Engineer: The target is a HicA family toxin from a type II toxin-antitoxin system: MSYRDVARKLATLGCREVPRKGGGSHRKWLNPASGQSTVVPDWGSKDLKTGTVRGVVKQLGLSQIDFDAA

The starting binder is an antibody Fv: VH: QITLKESGPTLVKPTQTLTLTCTFSGFSVSAGGLLSSWIRQPPGKALEWLALISAIDQKRNNPSLKSRLTVTKDTSKNQVVLTMTNMDPVDTATYYCARTTNSGYFDYWGQGTLVTVSS VL: DIQMTQSPSSLSTSVGDRVTITCRASQGIYNYLAWYQQKPGKAPKLLIYEASKLQSGVASRFSGSGSGTDFTFTISSLQPEDVATYFCQQDLTGLSTFGQGTKLEIK

Predicted complex (target, then binder):
């Protein structure tokens, strides 16, 4: 699952990316419903590790079931 | 055409519980990526955000009021409901429901309903 | 709690004039700022989002600028239908707060 796939699912669940100055391989995401945020690695079309994706879901206060179904 | 409409009592006595319903037309309250919010405006004063509910029933209340507020969603009726306990005259305001984009802005609002709290 | 300080509180000017309204955030909010127009007895209308992006269907005479703590809303040439109260909204963390508003009138 690439960054684009993760970002699409997070957006469907009501999360949003925080704009950043400058470049970098990490994008900040906020879940407004939980008030929690995290960073998500953006490696283009390269898949993120399963543990990284699970960590993102948990740090945003989402359930893995809702994320997988998105 | 997207519309939102608030309904509920316009007069409430102090200590009573207020229940307001927002009915959505032209889109689903469970549409992915969107949230629903309640916002109030006392006469002549600034808007105050009250609460939100997401398409997946995650909820968040304004911390200054959180013990008084409950927000729920009924997908079958395409409605969002706000309950606010222990009403006081300072809670007199126009109450709005609004659609919240995933960027945090309110792109569609109901017309608002004035709720007066007095004896 | 992020406080939004808006100025001026009211403004009276002439049709065709350039109008400038400012908001200051009590802490950095990046570009998580929107501007709204509210006419008497009506709900607010979103004009500008992400500090500078024009909402669909909104006239091009409206614009916004700024980032961080200091933001500016501009009407390039005031029209009679622009008489309203204008206010900003921040939403850095999902806990939105609003400016007190600027009442705009035509003299």
């Amino acid at each position: 699952m690439s960054y684009r796939d993760v970002a699409r699912k997070l957006a469907t669940l009501g999360c949003r990316e925080v704009p950043r100055k400058g470049g970098g391989s990490h994008r900040k995401w906020l879940n407004p419903a939980s008030g929690q945020s995290t960073v998500v690695p953006d490696w283009g079309s390269k898949d993120l590790k399963t543990g990284t994706v699970r960590g993102v879901v948990k740090q945003l206060g989402l359930s893995q079931i809702d994320f997988d179904a998105a | 055409q997207i519309t939102l409409k608030e309904s509920g009592p316009t007069l409430v006595k102090p200590t009573q519980t207020l229940t307001l319903t927002c009915t959505f037309s032209g889109f689903s309250v469970s549409a992915g990526g969107l949230l629903s919010s309640w916002i109030r405006q006392p006469p002549g004063k600034a808007l105050e955000w009250l609460a939100l509910i997401s398409a997946i029933d995650q909820k968040r209340n304004n911390p200054s009021l959180k013990s008084r507020l409950t927000v729920t969603k009924d997908t079958s009726k395409n409605q969002v409901v706000l309950t606010m306990t222990n009403m006081d005259p300072v809670d007199t305001a126009t109450y709005y429901c609004a659609r919240t984009t995933n960027s945090g802005y309110f792109d569609y609002w109901g017309q608002g309903t004035l709720v007066t709290v007095s004896s | 709690d992020i406080q939004m300080t808006q100025s001026p509180s009211s403004l009276s000017t002439s049709v065709g004039d350039r109008v400038t309204i400012t908001c200051r955030a009590s802490q950095g909010i990046y570009n998580y700022l929107a501007w709204y127009q509210q006419k008497p007895g009506k709900a607010p209308k979103l004009l500008i989002y992400e500090a500078s992006k024009l909402q669909s269907g909104v006239a091009s005479r409206f614009s916004g600028s700024g980032s961080g703590t200091d933001f500016t809303f501009t009407i390039s040439s005031l029209q009679p239908e622009d008489v309203a109260t204008y206010f900003c909204q921040q939403d850095l963390t999902g806990l939105s707060t609003f400016g007190q508003g600027t009442k705009l009138e035509i003299k």

Where do they meet?

Analyst: Mostly on target loops, around Gly14 to Pro19 and Pro32 to Ser34. CDR-H2 covers target Ala33, while light-chain Asp91 forms a salt bridge with target Arg16. Numbering is sequential along each chain. All structures and outcomes here are model predictions, untested by experiment.

Engineer: What does heavy-chain G104D do in CDR-H3?

Analyst: It is predicted to be very damaging. The glycine only grazes target Arg16, and the mutant has no reliable pose. There may be little room for a side chain here.

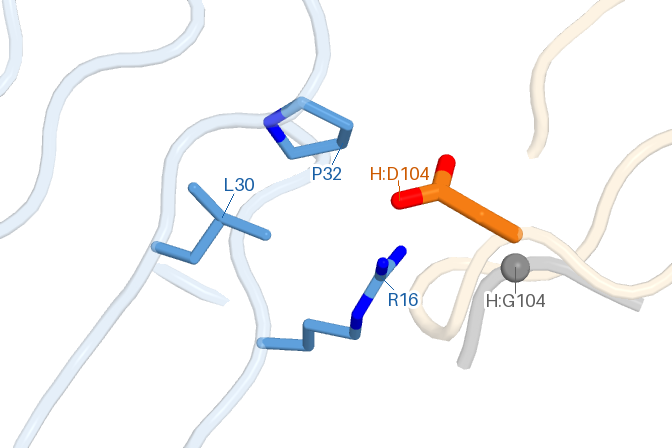
Heavy-chain G104D overlaid on the earlier pose near target Arg16, Leu30 and Pro32, with the old residue gray, the new orange and the target blue. The close-ups each come from a single predicted structure, whose polar contacts are dashed; the text goes by what most predictions agree on, which may be fewer bonds.

Engineer: And heavy-chain R60F/S103A?

Analyst: A large predicted loss, with no dependable placement. Phenylalanine cannot replace the CDR-H2 arginine's hydrogen bond to the target Pro32 backbone. The CDR-H3 serine only brushes target Arg16, but either substitution could contribute.

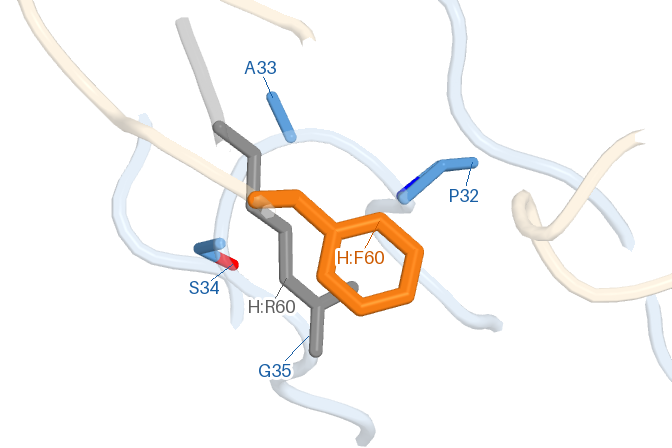
Heavy-chain R60F with target Pro32 through Gly35.

Engineer: What about light-chain L92Y in CDR-L3?

Analyst: It scores below the template, our best design so far. Leucine lightly touches target Arg16 and Leu30. Tyrosine also reaches toward target Val18 and Lys28, apparently adding bulk without firm packing.

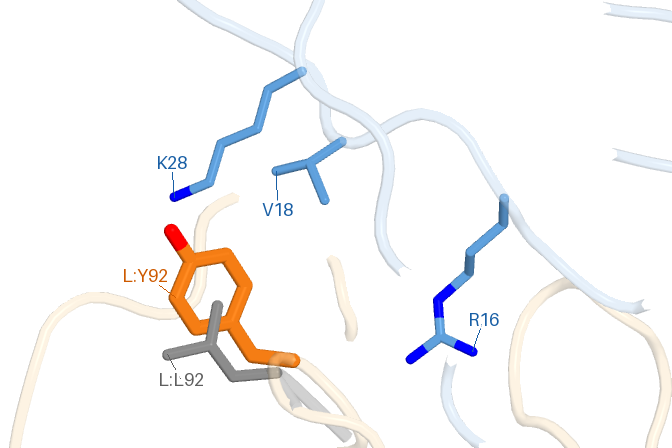
Light-chain L92Y with target Arg16, Val18 and Lys28.

Engineer: How does heavy-chain L35D/G104W fare?

Analyst: It is much less likely to bind, by the model, and has no convincing pose. The CDR-H1 leucine skims target Gly14 and Pro32. Aspartate might bury a charge there, or tryptophan might crowd target Arg16.

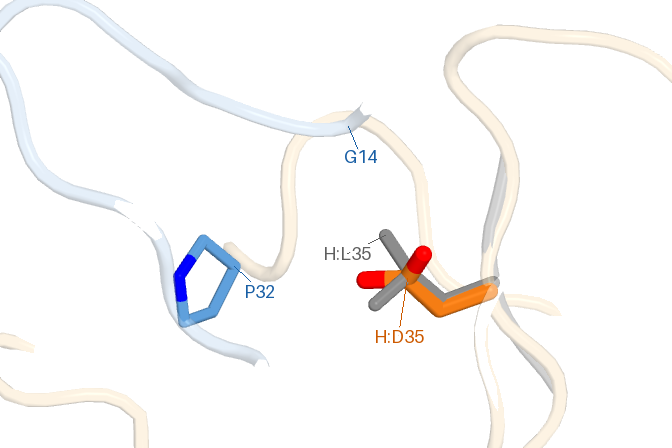
Heavy-chain L35D overlaid on the earlier pose near target Gly14 and Pro32.

Engineer: And heavy-chain L35I with light-chain D91A?

Analyst: Predicted binding is sharply reduced, and the placement is uncertain. The aspartate holds target Arg16 through a salt bridge and a backbone hydrogen bond. Losing that charge seems a likelier cause than the conservative isoleucine substitution, though neither is isolated.

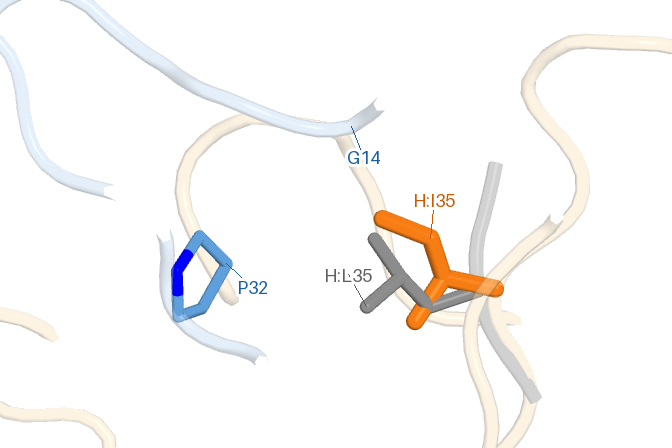
Heavy-chain L35I overlaid on the earlier pose near target Gly14 and Pro32.

Engineer: What about heavy-chain S103K?

Analyst: A large predicted gain, and this mutant becomes the template. Lysine, like serine, makes only glancing contact with target Arg16, so the contacts do not explain the improvement.

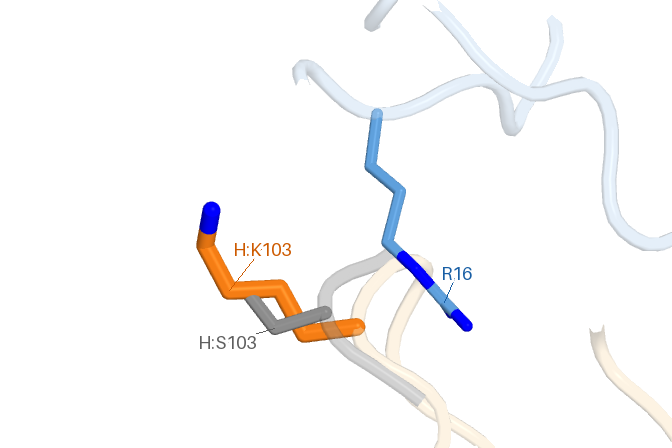
Heavy-chain S103K with target Arg16.

Engineer: And heavy-chain N102Y with light-chain G94M?

Analyst: That scores far below the template. The CDR-H3 asparagine rests against target Gly14 and makes a backbone hydrogen bond to target Arg16. In the mutant the Fv shifts, perhaps to accommodate the bulk: tyrosine meets target Ala11, and the CDR-L3 methionine takes over target Gly14. Despite some new contacts, the heavy chain loses interactions with target Thr12, Leu13 and Ala33.

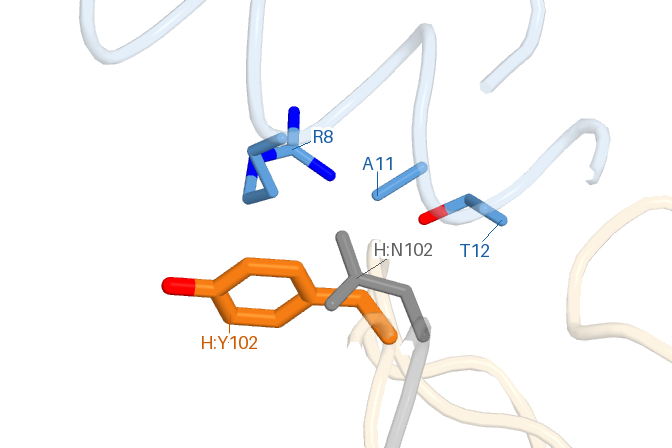
Heavy-chain N102Y near target Arg8, Ala11 and Thr12, with the old binder overlaid on the new pose.

Engineer: How does heavy-chain R60L/N102D fare?

Analyst: It is predicted to be severely damaging, with no trustworthy pose. Leucine cannot supply the arginine's hydrogen bond to target Pro32, and aspartate may put an unwelcome charge against the backbone around target Gly14.

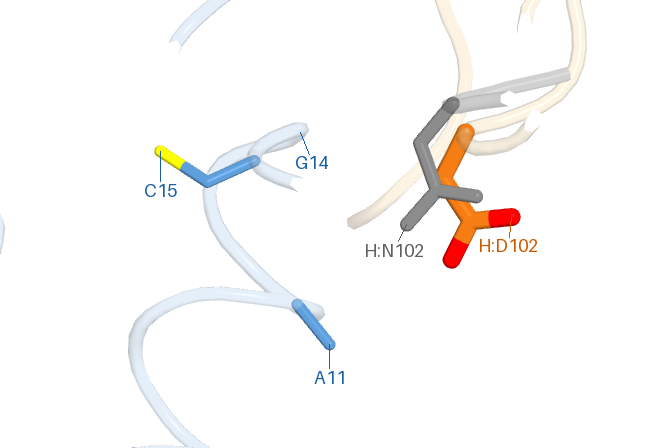
Heavy-chain N102D overlaid on the earlier pose near target Ala11, Gly14 and Cys15.

Engineer: What about heavy-chain L35S with light-chain Y32F?

Analyst: Predicted binding is reduced. Serine gives up the leucine's faint contacts with target Gly14 and Ala33. In CDR-L1, phenylalanine keeps the packing against target Arg16 and Pro19 and adds Val18, but lacks the hydroxyl that bonds to the target Glu17 backbone. Either substitution could be responsible.

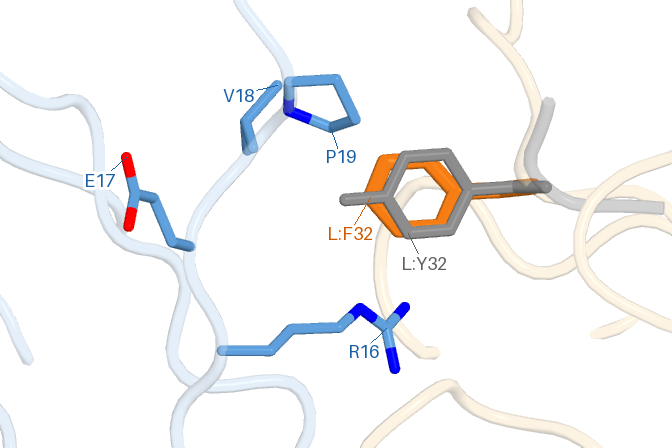
Light-chain Y32F with target Arg16 through Pro19.

Engineer: And heavy-chain G33L/L52I?

Analyst: A large predicted loss. The new CDR-H1 leucine keeps the glycine's backbone hydrogen bond with target Thr12 and adds packing on target Ala11 and Thr12. In CDR-H2, isoleucine loosens the contact with target Ala33, possibly because it branches closer to the backbone.

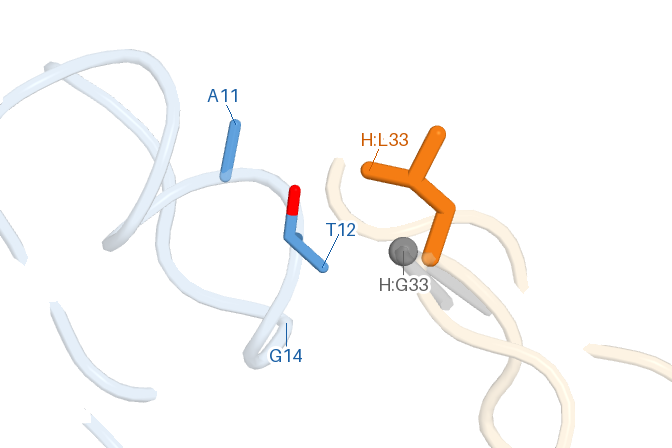
Heavy-chain G33L with target Ala11, Thr12 and Gly14.

Engineer: What does light-chain Y30I/D91Y do?

Analyst: By the model, it is far less likely to bind, and no clear pose emerges. It removes both a ring lying against target Pro19 and the charge paired with target Arg16, and both may matter.

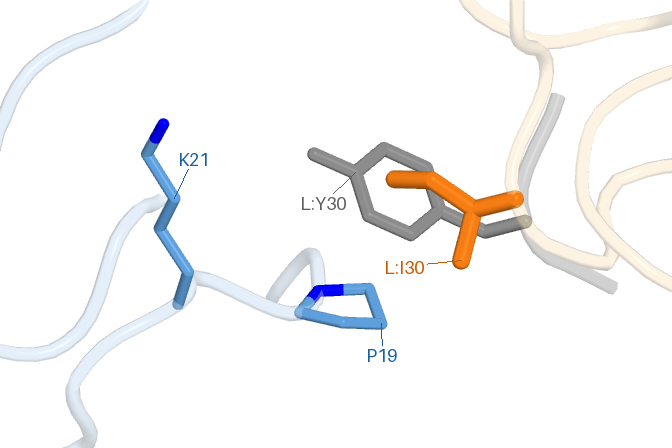
Light-chain Y30I with target Pro19 and Lys21.

Engineer: And light-chain Y32F/L92Y?

Analyst: The pair is predicted to be advantageous and joins the template. Phenylalanine again trades the target Glu17 hydrogen bond for packing on target Val18. Tyrosine keeps the backbone bond that leucine now makes to target Arg16, lies against target Val18 and Leu30, and hydrogen-bonds to target Lys28. Since L92Y alone scores below the starting design, its effect may depend on the neighboring phenylalanine or on heavy-chain Lys103.

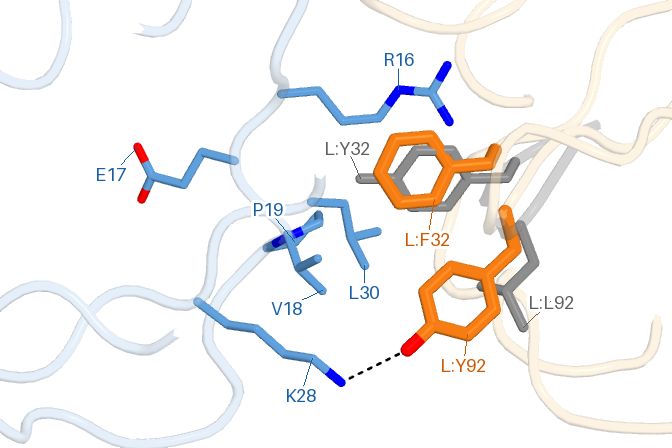
Light-chain Y32F/L92Y with target Arg16 through Pro19, Lys28 and Leu30.

Engineer: How does heavy-chain S30N/T100Q fare?

Analyst: It scores above the template, so both substitutions are carried forward. Neither position, in CDR-H1 and CDR-H3 respectively, touches the target consistently before or after, which leaves the gain unexplained.

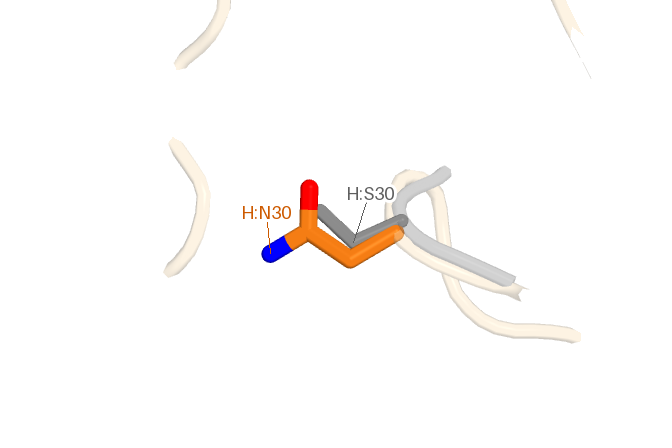
Heavy-chain S30N, with no target residue close enough to draw.

Engineer: What about heavy-chain N102D with light-chain D91W?

Analyst: Predicted binding is greatly reduced, with no reliable placement. Both original residues hydrogen-bond to target Arg16, and the asparagine also bonds to the target Cys15 backbone. Aspartate lacks the amide's donor group and tryptophan cannot form the salt bridge, so this loop plausibly loses support from both chains.

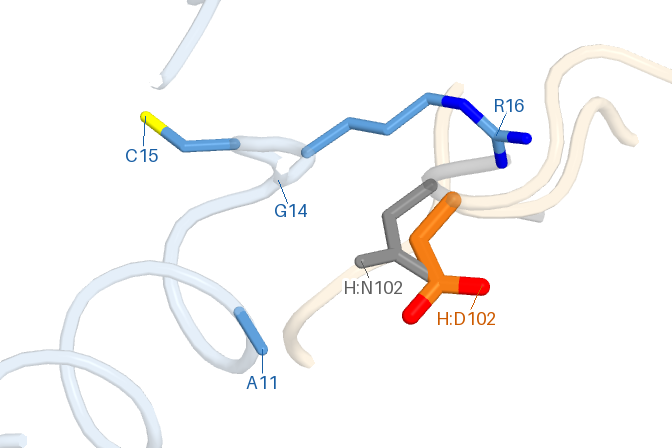
Heavy-chain N102D with target Ala11, Gly14, Cys15 and Arg16.

Engineer: And light-chain Y92F?

Analyst: It is predicted to be tolerated, scoring about level, and the template keeps tyrosine. The backbone bond to target Arg16 and packing on target Val18 survive. The hydrogen bond to target Lys28 disappears, suggesting that the hydroxyl adds little.

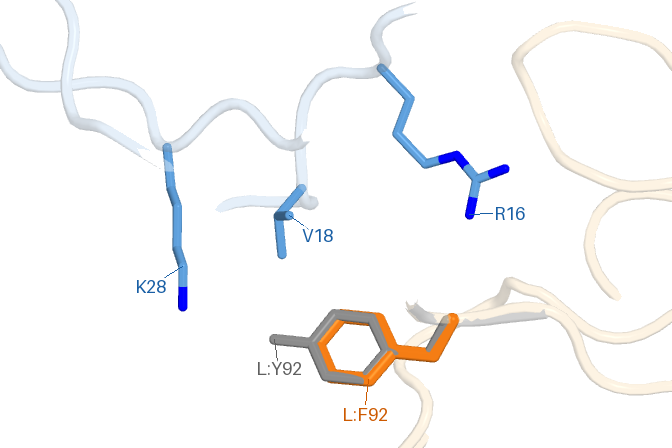
Light-chain Y92F with target Arg16, Val18 and Lys28.

Engineer: What about heavy-chain G104Y with light-chain Y92F?

Analyst: A large predicted loss, probably from G104Y, since Y92F alone is neutral. The new tyrosine bonds to the target Gly14 backbone and presses against target Arg16 and Pro32, but heavy-chain Asn102 loses its hold on target Gly14, Cys15 and Arg16. The large ring appears to displace a more valuable neighbor. Light-chain Phe92 retains only its backbone bond.

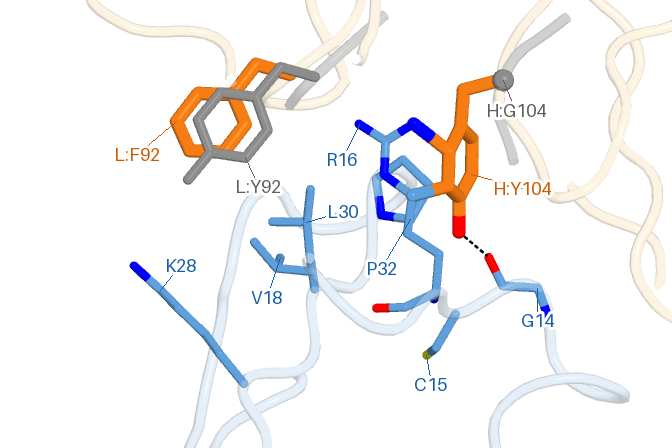
Heavy-chain G104Y and light-chain Y92F with target residues including Gly14, Arg16, Val18 and Pro32.

Engineer: And light-chain T93G?

Analyst: Predicted binding is essentially unchanged, and the template stays. This CDR-L3 threonine only skirts target Arg16, Leu30, Pro32 and Gly35. Glycine drops the faint touch on target Leu30, apparently at little cost.

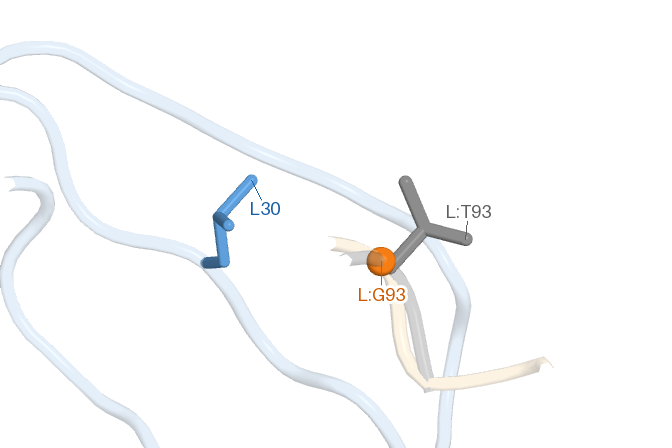
Light-chain T93G with target Leu30.

Engineer: How does heavy-chain G33H/I56L fare?

Analyst: It scores below the template. Histidine keeps the backbone bond with target Thr12 and adds packing there. The CDR-H2 isoleucine spans target Leu13 and Asp66, whereas leucine holds only the former. That may cost more than the added contacts return, but the substitutions are not separated.

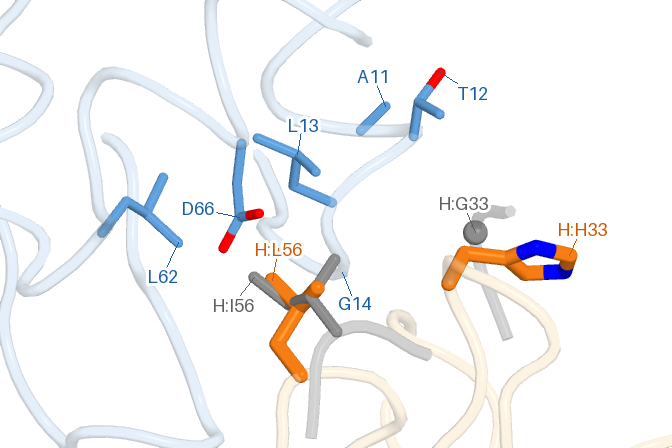
Heavy-chain G33H/I56L with target residues including Thr12, Leu13 and Asp66.

Engineer: Which design is best overall?

Analyst: The one carrying heavy-chain S30N/T100Q/S103K and light-chain Y32F/L92Y. It scores far above the start and has a confidently predicted interface: VH: QITLKESGPTLVKPTQTLTLTCTFSGFSVNAGGLLSSWIRQPPGKALEWLALISAIDQKRNNPSLKSRLTVTKDTSKNQVVLTMTNMDPVDTATYYCARQTNKGYFDYWGQGTLVTVSS VL: DIQMTQSPSSLSTSVGDRVTITCRASQGIYNFLAWYQQKPGKAPKLLIYEASKLQSGVASRFSGSGSGTDFTFTISSLQPEDVATYFCQQDYTGLSTFGQGTKLEIK

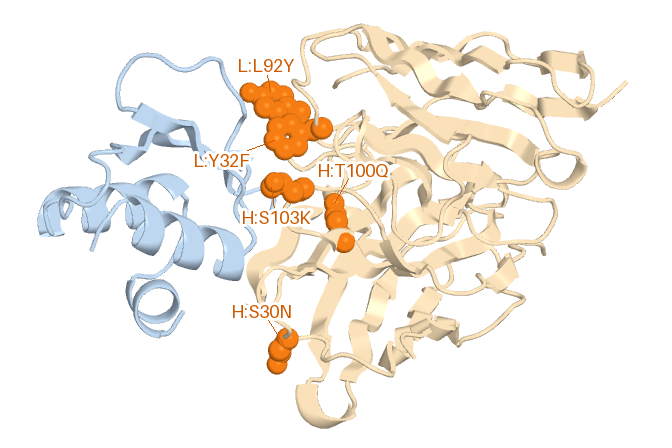
The final complex, with the target pale blue, the binder pale orange and the changed side chains as orange spheres.

Engineer: What does this target want from a binder?

Analyst: The predictions favor holding target Arg16 from both chains, with an acid at light-chain 91 and a neutral amide at heavy-chain 102. They favor aromatic rings at light-chain 30, 32 and 92 around target Val18 and Pro19, with hydroxyls apparently dispensable at 32 and 92.

Around target Pro32 and Ala33, the favored design keeps heavy-chain Leu52 for packing and heavy-chain Gln58 and Arg60 for hydrogen bonds. Heavy-chain Gly33 bonds to target Thr12, and heavy-chain Ile56 covers target Leu13. Support for these comes only from contacts and paired substitutions. Lysine at heavy-chain 103 is the clearest single predicted gain, although its cause is unclear.

The predictions argue against replacing heavy-chain Gly104, removing the charge opposite target Arg16, or adding bulk that wins new contacts by disturbing those along target Gly14 to Arg16.